# Reading Side-Chain Substitutions in a Minibinder Against an Oxidoreductase

The target was an NADP-dependent oxidoreductase domain-containing protein from leotiomyceta.

Target sequence: MPALIYGTAWKKENTRELVRQALLTGFRGIDTAAQPKHYREDLVGRGIADAMRQNGIKREDLYIQTKYTSTNGQDRSNMPYDANSSISEQVRASVASSLRNFAHTAELPEQVYIDCLVLHSPLPTQSQTFEAWQAMESFVPKHVRTIGISNVYHLPVLTALYEVASVKPRVVQNRFYRDTGHDKEVRAFCEDKGITYQSFWTLTANPDLLRSQAVQHIATYVGVAPPVALYGLVLSLGNVSILDGTTSAEHMKADLEGVNAVRSWLLANDEKAIEVRNAFAALLE

Starting minibinder: MLGEEFDYGDQLDMQEIEEFFIEYLDYAKDPGFRGDIDLETILSLDLDELLKEYKKLVKEFEKKYKKNPKLKKRIKDAKELYKEFKKEYEKRKK

Predicted starting complex, target first:
Amino acid sequence: MPALIYGTAWKKENTRELVRQALLTGFRGIDTAAQPKHYREDLVGRGIADAMRQNGIKREDLYIQTKYTSTNGQDRSNMPYDANSSISEQVRASVASSLRNFAHTAELPEQVYIDCLVLHSPLPTQSQTFEAWQAMESFVPKHVRTIGISNVYHLPVLTALYEVASVKPRVVQNRFYRDTGHDKEVRAFCEDKGITYQSFWTLTANPDLLRSQAVQHIATYVGVAPPVALYGLVLSLGNVSILDGTTSAEHMKADLEGVNAVRSWLLANDEKAIEVRNAFAALLE
Amino acid sequence: MLGEEFDYGDQLDMQEIEEFFIEYLDYAKDPGFRGDIDLETILSLDLDELLKEYKKLVKEFEKKYKKNPKLKKRIKDAKELYKEFKKEYEKRKK
């Protein structure tokens, strides 16, 4: 699982070029969705293929993540399935659409696969959520290697899904912010079960973390900008990845290089690293 | 217990718009600010339409959850964000 995963929401017609650029800069994870309202998954697929052709990047070196998005998150005039079909049929049609969008990442149709399919949000009822999950499980392991869930902030909802699932979630992708205590209990459950926690809104939702002495100390000690220092500290929580959707080539490079620099500094500076990590963890309570 | 009394889908549309409003306000305060979305992307959106839609969504959310005391702060914060964004956006349109 890459530490930084390139986020593709809201990139519109620039999606193809931005994905190509991110991969050539050094990103190896891509996050998208079967949700035309917010994502150009078709252009994501083409951008990946462009980078593979130009730089010799192999499909096995990539982490491709997409999502099934229920009708509530769709534009009914432009969506990858019939809104009146069953949840199971919606999932199947959504996955079929995504596999078509990634057709250029493989030589043969049967070779196309998704590293992780994410349920974009729990559905309105637990029964509906389980129906969607079961449909997602049916693609594992051939066309979908792992499955996950996003926007799951209440631990009982996650544990109930985990208990009944035949294919366990490998990913939880959540907004990382104060209102949920930065998901402390959800993150502890994820770590215990070997589930990767993927943080989004890591910068925007956390102005107090950006201003914190812990982040400012790392920024100073390592010589990186505060956003990169925050990324490095969030990654240091363990078993965490971050969605990074920057459209700036300068930021793409700074983020990839800088999170490595923060990690190296934390490993090389036992006493100061312990102090800073403890101070940072205290802010997440 | 927000999980039992709360449909997660009910605020997804609100949160999508809130992200843009928060980022817009942060850029307005600090031109060197770096959030999760670039300023160019935010300025490419139909912010007038998003403002109308957000007001409507907050009103619908409040109507559905007005008797849930655990969501009182969420509703208050949404109304404050609307007011703050509208004020700054209308000032800068000139």
């Amino acid at each position: 699982m890459p530490a930084l995963i390139y986020g593709t929401a809201w990139k519109k017609e620039n999606t193809r070029e931005l994905v190509r650029q991110a991969l050539l800069t050094g990103f190896r994870g891509i996050d998208t969705a079967a949700q035309p309202k917010h994502y150009r998954e078709d252009l994501v697929g083409r951008g990946i293929a462009d980078a593979m052709r130009q730089n010799g990047i192999k499909r096995e070196d990539l982490y491709i993540q997409t999502k099934y998005t229920s009708t509530n998150g769709q534009d009914r005039s432009n969506m990858p399935y019939d809104a009146n079909s069953s949840i199971s049929e919606q999932v199947r049609a959504s996955v079929a659409s995504s596999l078509r969008n990634f057709a250029h990442t493989a030589e043969l149709p049967e070779q196309v696969y998704i590293d992780c399919l994410v349920l974009h949000s729990p559905l309105p009822t637990q029964s509906q959520t389980f129906e969607a999950w079961q449909a997602m499980e049916s693609f594992v392991p051939k066309h979908v290697r792992t499955i996950g869930i996003s926007n799951v902030y209440h631990l009982p909802v996650l544990t109930a899904l985990y208990e009944v699932a035949s294919v366990k979630p490998r990913v939880v992708q959540n907004r990382f912010y104060r209102d949920t205590g930065h998901d402390k209990e959800v993150r502890a459950f994820c770590e215990d079960k070997g589930i990767t926690y993927q943080s989004f809104w890591t910068l925007t939702a956390n102005p107090d973390l950006l201003r914190s002495q812990a982040v400012q100390h790392i920024a100073t000690y390592v010589g990186v900008a505060p956003p990169v220092a925050l990324y490095g500290l969030v990654l240091s929580l363990g078993n965490v990845s971050i969605l990074d959707g920057t459209t700036s080539a300068e930021h793409m490079k700074a983020d990839l290089e800088g999170v490595n620099a923060v990690r190296s500094w934390l490993l090389a500076n036992d006493e100061k690293a312990i102090e800073v990590r403890n101070a940072f963890a205290a802010l997440l309570e | 217990m927000l999980g039992e009394e709360f449909d997660y889908g009910d605020q997804l549309d609100m949160q999508e718009i809130e992200e843009f409003f928060i980022e817009y306000l942060d850029y307005a305060k600090d031109p060197g600010f770096r959030g999760d979305i670039d300023l160019e992307t935010i300025l490419s959106l139909d912010l007038d339409e998003l403002l109308k839609e957000y007001k409507k969504l907050v009103k619908e959310f409040e109507k559905k959850y007005k008797k849930n005391p655990k969501l009182k702060k969420r509703i208050k914060d949404a109304k404050e964000l609307y007011k703050e964004f509208k004020k700054e956006y209308e000032k800068r349109k000139k």

All structures and binding effects described here were computed rather than measured.

## Trial 1

Relative to the starting design, the first reference, Tyr8 to Glu with Arg34 to Glu was predicted to strongly disfavor complex formation. The binder's Tyr8 had rested against target Pro122 and His154, while its Arg34 had formed salt bridges with target Asp244 and Asp255. Glutamate would plausibly repel those aspartates, but the variant could not be placed reliably on the target, and neither substitution was tested alone. Both were dropped.

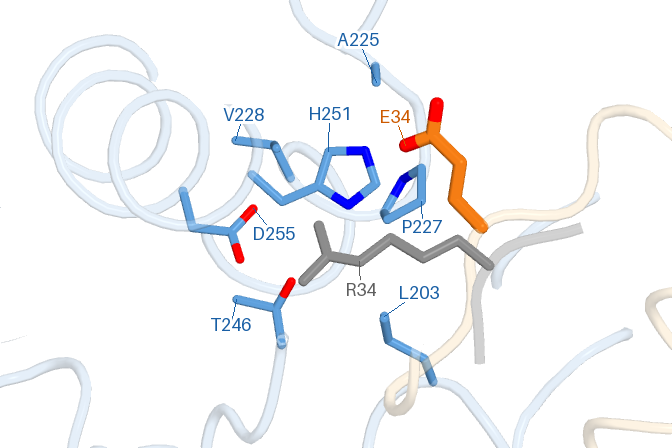
Arg34 to Glu near target Pro227, His251 and Asp255, with the old side chain gray, the new one orange and target residues blue. Only one of the repeated predictions is pictured each time, with dashes for its possible hydrogen bonds; only those that persist from model to model count as bonds in the text.

## Trial 2

The computed binding call for Glu16 to Gln with Asp26 to Asn was a gain. In the binder's first helix, residue 16 stayed against target His38, while residue 26, previously without a steady partner, hydrogen-bonded to the backbone of target Thr204. Amides can donate hydrogen bonds where carboxylates cannot, which may have helped, as might shedding negative charge. The pair entered the reference with the credit undivided.

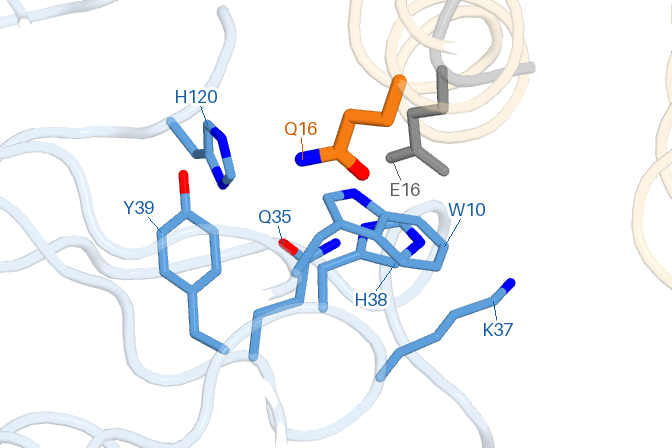
Glu16 to Gln beside target Gln35, Lys37 and His38.

## Trial 3

Consider Phe20 to Val, which raised predicted affinity above the reference. Both side chains leaned on target Trp10 from the first helix. With valine, binder Thr41 also reached Trp10 and binder Gln16 hydrogen-bonded to target Gln35, although contacts with target Asn72 and Pro124 were lost. The smaller side chain perhaps let nearby parts of the binder settle around the tryptophan. Val20 was carried forward.

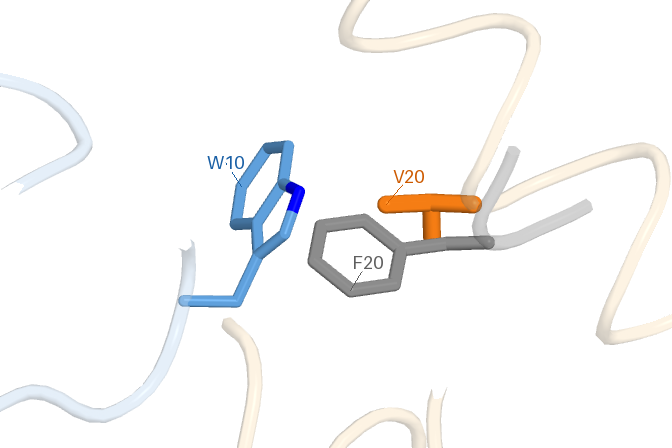
Phe20 to Val next to target Trp10.

## Trial 4

Carrying Gln15 to Asn and Glu23 to Gly, the binder was expected to attach about as firmly as the reference. Residue 15 traded packing against target Arg175 for a hydrogen bond to it. Residue 23 lost its hydrogen bond to target Thr204 and now only grazed it. Either that bond mattered little or other changes offset its loss. The reference stood.

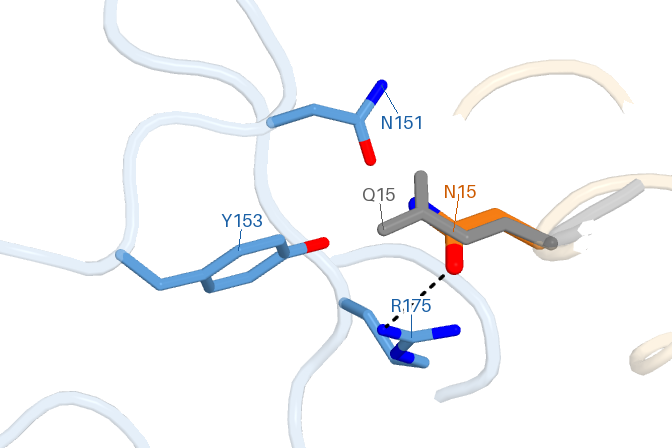
Gln15 to Asn among target Asn151, Tyr153 and Arg175.

## Trial 5

Gln16 to Asn with Arg34 to Leu was worth a look, because it impaired predicted binding. The shorter Asn16 hydrogen-bonded to target His38 instead of Gln35. In the binder's loop, Leu34 still touched target Pro227 but lost Leu203, His251 and the salt bridges to Asp244 and Asp255. Reduced reach at either position could explain the decline, and neither substitution was kept.

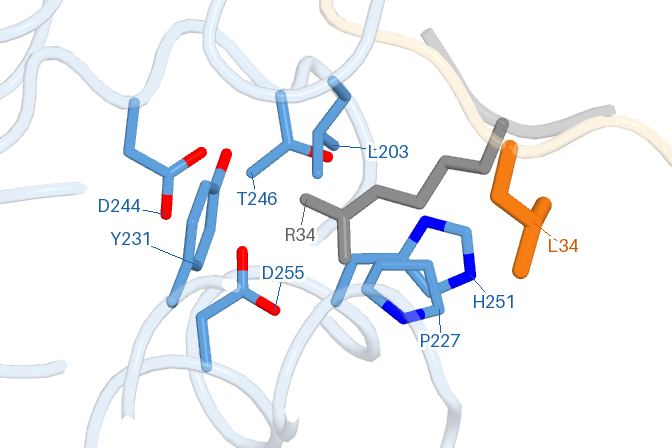
Arg34 to Leu near target Pro227, Asp244, His251 and Asp255.

## Trial 6

Relative to the reference, Leu45 to Ile seemed to leave modelled complex formation essentially unaffected. Both isomers lay against target Trp10 from a binder loop, suggesting that either hydrophobic shape served. Binder Leu50 also met Trp10, without evident benefit, and Leu45 was retained.

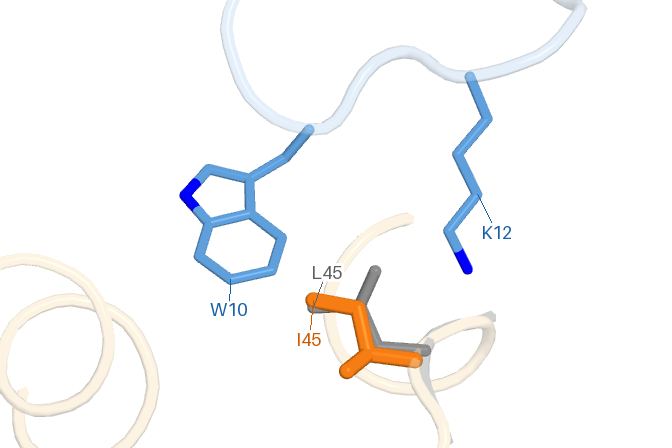
Leu45 to Ile beside target Trp10 and Lys12.

## Trial 7

The predicted binding call for Met1 to Asp was no appreciable change. The binder's first residue made no lasting target contact in either form, so the added charge probably had little to act on. The substitution was set aside.

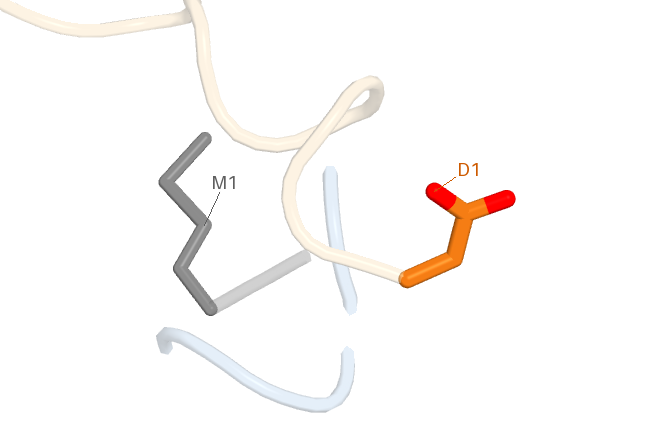
Met1 to Asp, with the old binder overlaid on the new pose and no target residue near enough to draw.

## Trial 8

Consider Gln15 to Val, which left computed affinity about level with the reference. Valine preserved this helix position's packing against target Arg175 and added target Trp201. A small hydrophobic side chain thus appeared acceptable here, but the extra contact brought no advantage, and Gln15 stayed.

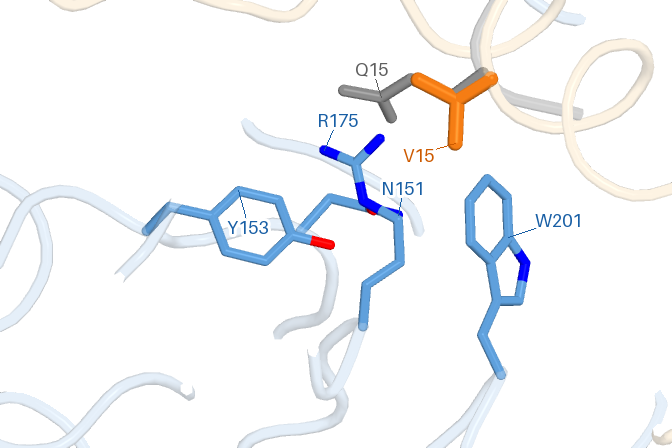
Gln15 to Val near target Tyr153, Arg175 and Trp201.

## Trial 9

Carrying Asp10 to Leu and Asp13 to Gln, the binder was predicted to attach more firmly. Residue 10 only brushed target Asn72 before and after. Residue 13 exchanged its salt bridge with target Lys37 for a hydrogen bond and also bonded to the Asn72 backbone. Nearby, binder Glu5 settled against target Pro124 and Thr125.

Glutamine's length and its ability to both donate and accept hydrogen bonds may suit these target loops, though a contribution from Leu10 could not be excluded. Both substitutions joined the reference.

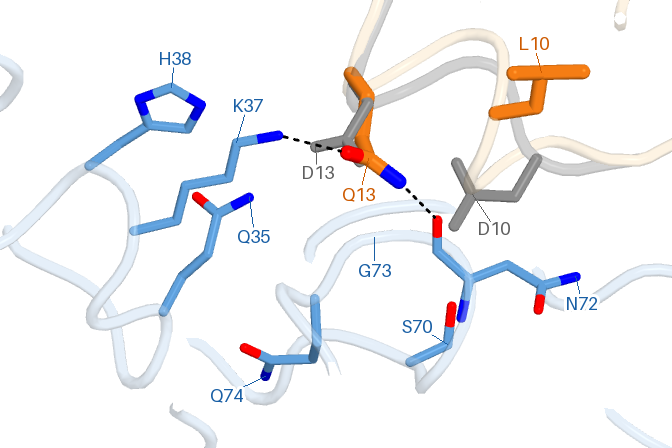
Asp13 to Gln and Asp10 to Leu near target Lys37, Asn72 and Gly73.

## Trial 10

Arg34 to Trp with Glu53 to Asp merited a look, because it hardly moved predicted binding. Trp34 gave up the salt bridges but lay across target Ala225, Pro227, Val228 and His251, keeping the hydrogen bond to His251. In the third helix, Asp53 preserved the salt bridge to target Lys37. Broad aromatic packing may have replaced charge pairing at position 34 in a way that leucine could not. The reference was unchanged.

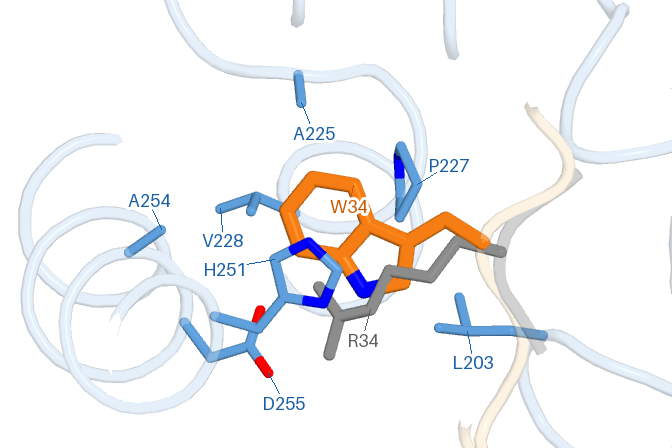
Arg34 to Trp among target Ala225, Pro227, Val228 and His251.

## Trial 11

Against the reference, Gly3 to His seemed neither to favor nor to disfavor modelled complex formation. Glycine had only skimmed target Gln126 from the binder's opening loop, and histidine found no stable partner. It was not adopted.

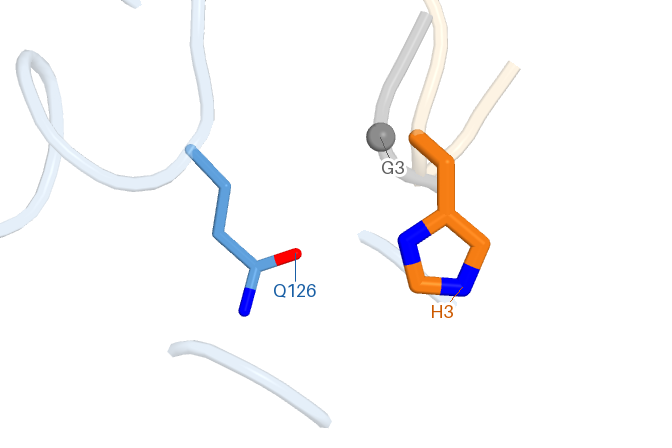
Gly3 to His near target Gln126.

## Trial 12

For Ile22 to Thr with Ile37 to Val, the computed binding call was little change. Thr22 kept target Thr204 but lost Trp201, while loop residue 37, previously in only marginal contact, came to rest on that tryptophan. One contact may have compensated for the other. Both isoleucines remained in the reference.

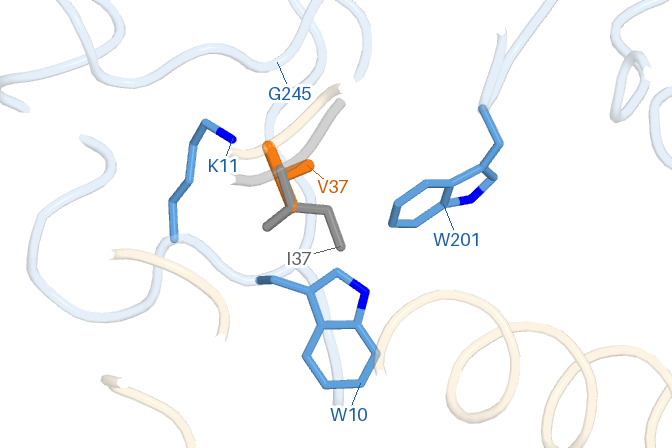
Ile37 to Val near target Trp10, Trp201 and Gly245.

## Trial 13

Consider Glu19 to Asp with Asn26 to Tyr: predicted affinity was neither clearly raised nor lowered. Asp19 added a salt bridge to target Arg175 and a hydrogen bond to Trp201. Tyr26 lost the bond to the target's Thr204 backbone and leaned on Pro207 instead, while binder Gln15 lost target Asn151 and Trp201. Gains and losses possibly cancelled, and the reference held.

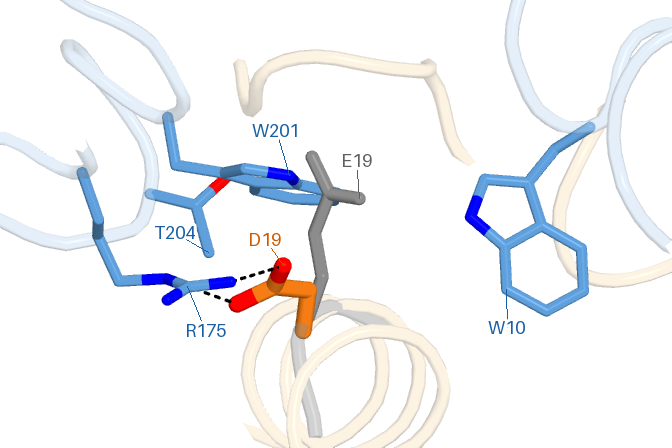
Glu19 to Asp beside target Arg175 and Trp201.

## Trial 14

With Glu4 to Asp and Asp36 to Asn, the binder was expected to attach with roughly equal firmness. Residue 4 remained at the fringe of target Pro124. Binder Asp36 had hydrogen-bonded to target Tyr231 and the backbone of Thr202, Leu203, Thr204 and Gly245, whereas Asn36 bonded only to Gly245. The contacts did not explain why losing this network cost so little. Neither substitution was kept.

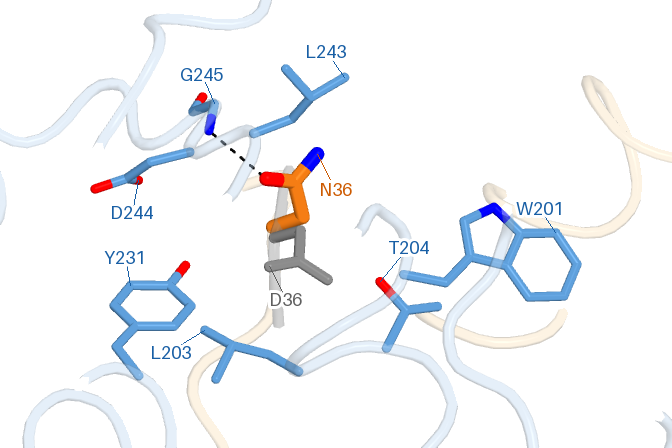
Asp36 to Asn among target Leu203, Thr204, Tyr231 and Gly245.

## The final design and the target's preferences

The best design was the reference from trial 9, predicted to bind far better than the start. It carried Asp10 to Leu, Asp13 to Gln, Glu16 to Gln, Phe20 to Val and Asp26 to Asn.

Final minibinder: MLGEEFDYGLQLQMQQIEEVFIEYLNYAKDPGFRGDIDLETILSLDLDELLKEYKKLVKEFEKKYKKNPKLKKRIKDAKELYKEFKKEYEKRKK

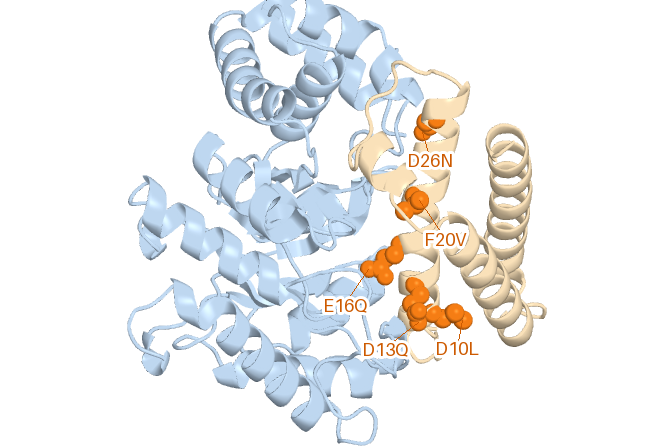
The final complex, with the target pale blue, the binder pale orange and side chains differing from the start as orange spheres.

The predictions favored a less acidic first helix that offered neutral amides to the target's loops: Gln13 toward target Lys37 and Asn72, Gln16 toward target Gln35 and His38, and Asn26 toward target Thr204. Each arrived in a paired trial, so their individual worth remained uncertain. The only isolated gain was valine over phenylalanine at position 20, which joined binder Thr41, Leu45 and Leu50 around target Trp10.

Binder position 34 appeared to need a large side chain reaching both target Pro227 and His251, whether arginine or tryptophan. Binder Tyr8 supplied aromatic packing against target Pro122, and binder Glu19, Ile22 and Asp36 covered the target loop from Trp201 to Thr204, although these last positions tolerated modest substitutions. Positions 1, 3 and 4 offered no evident gain.

The predictions argued against bulky phenylalanine at position 20, glutamates at 8 and 34 together, and shortening 16 and 34 together to asparagine and leucine.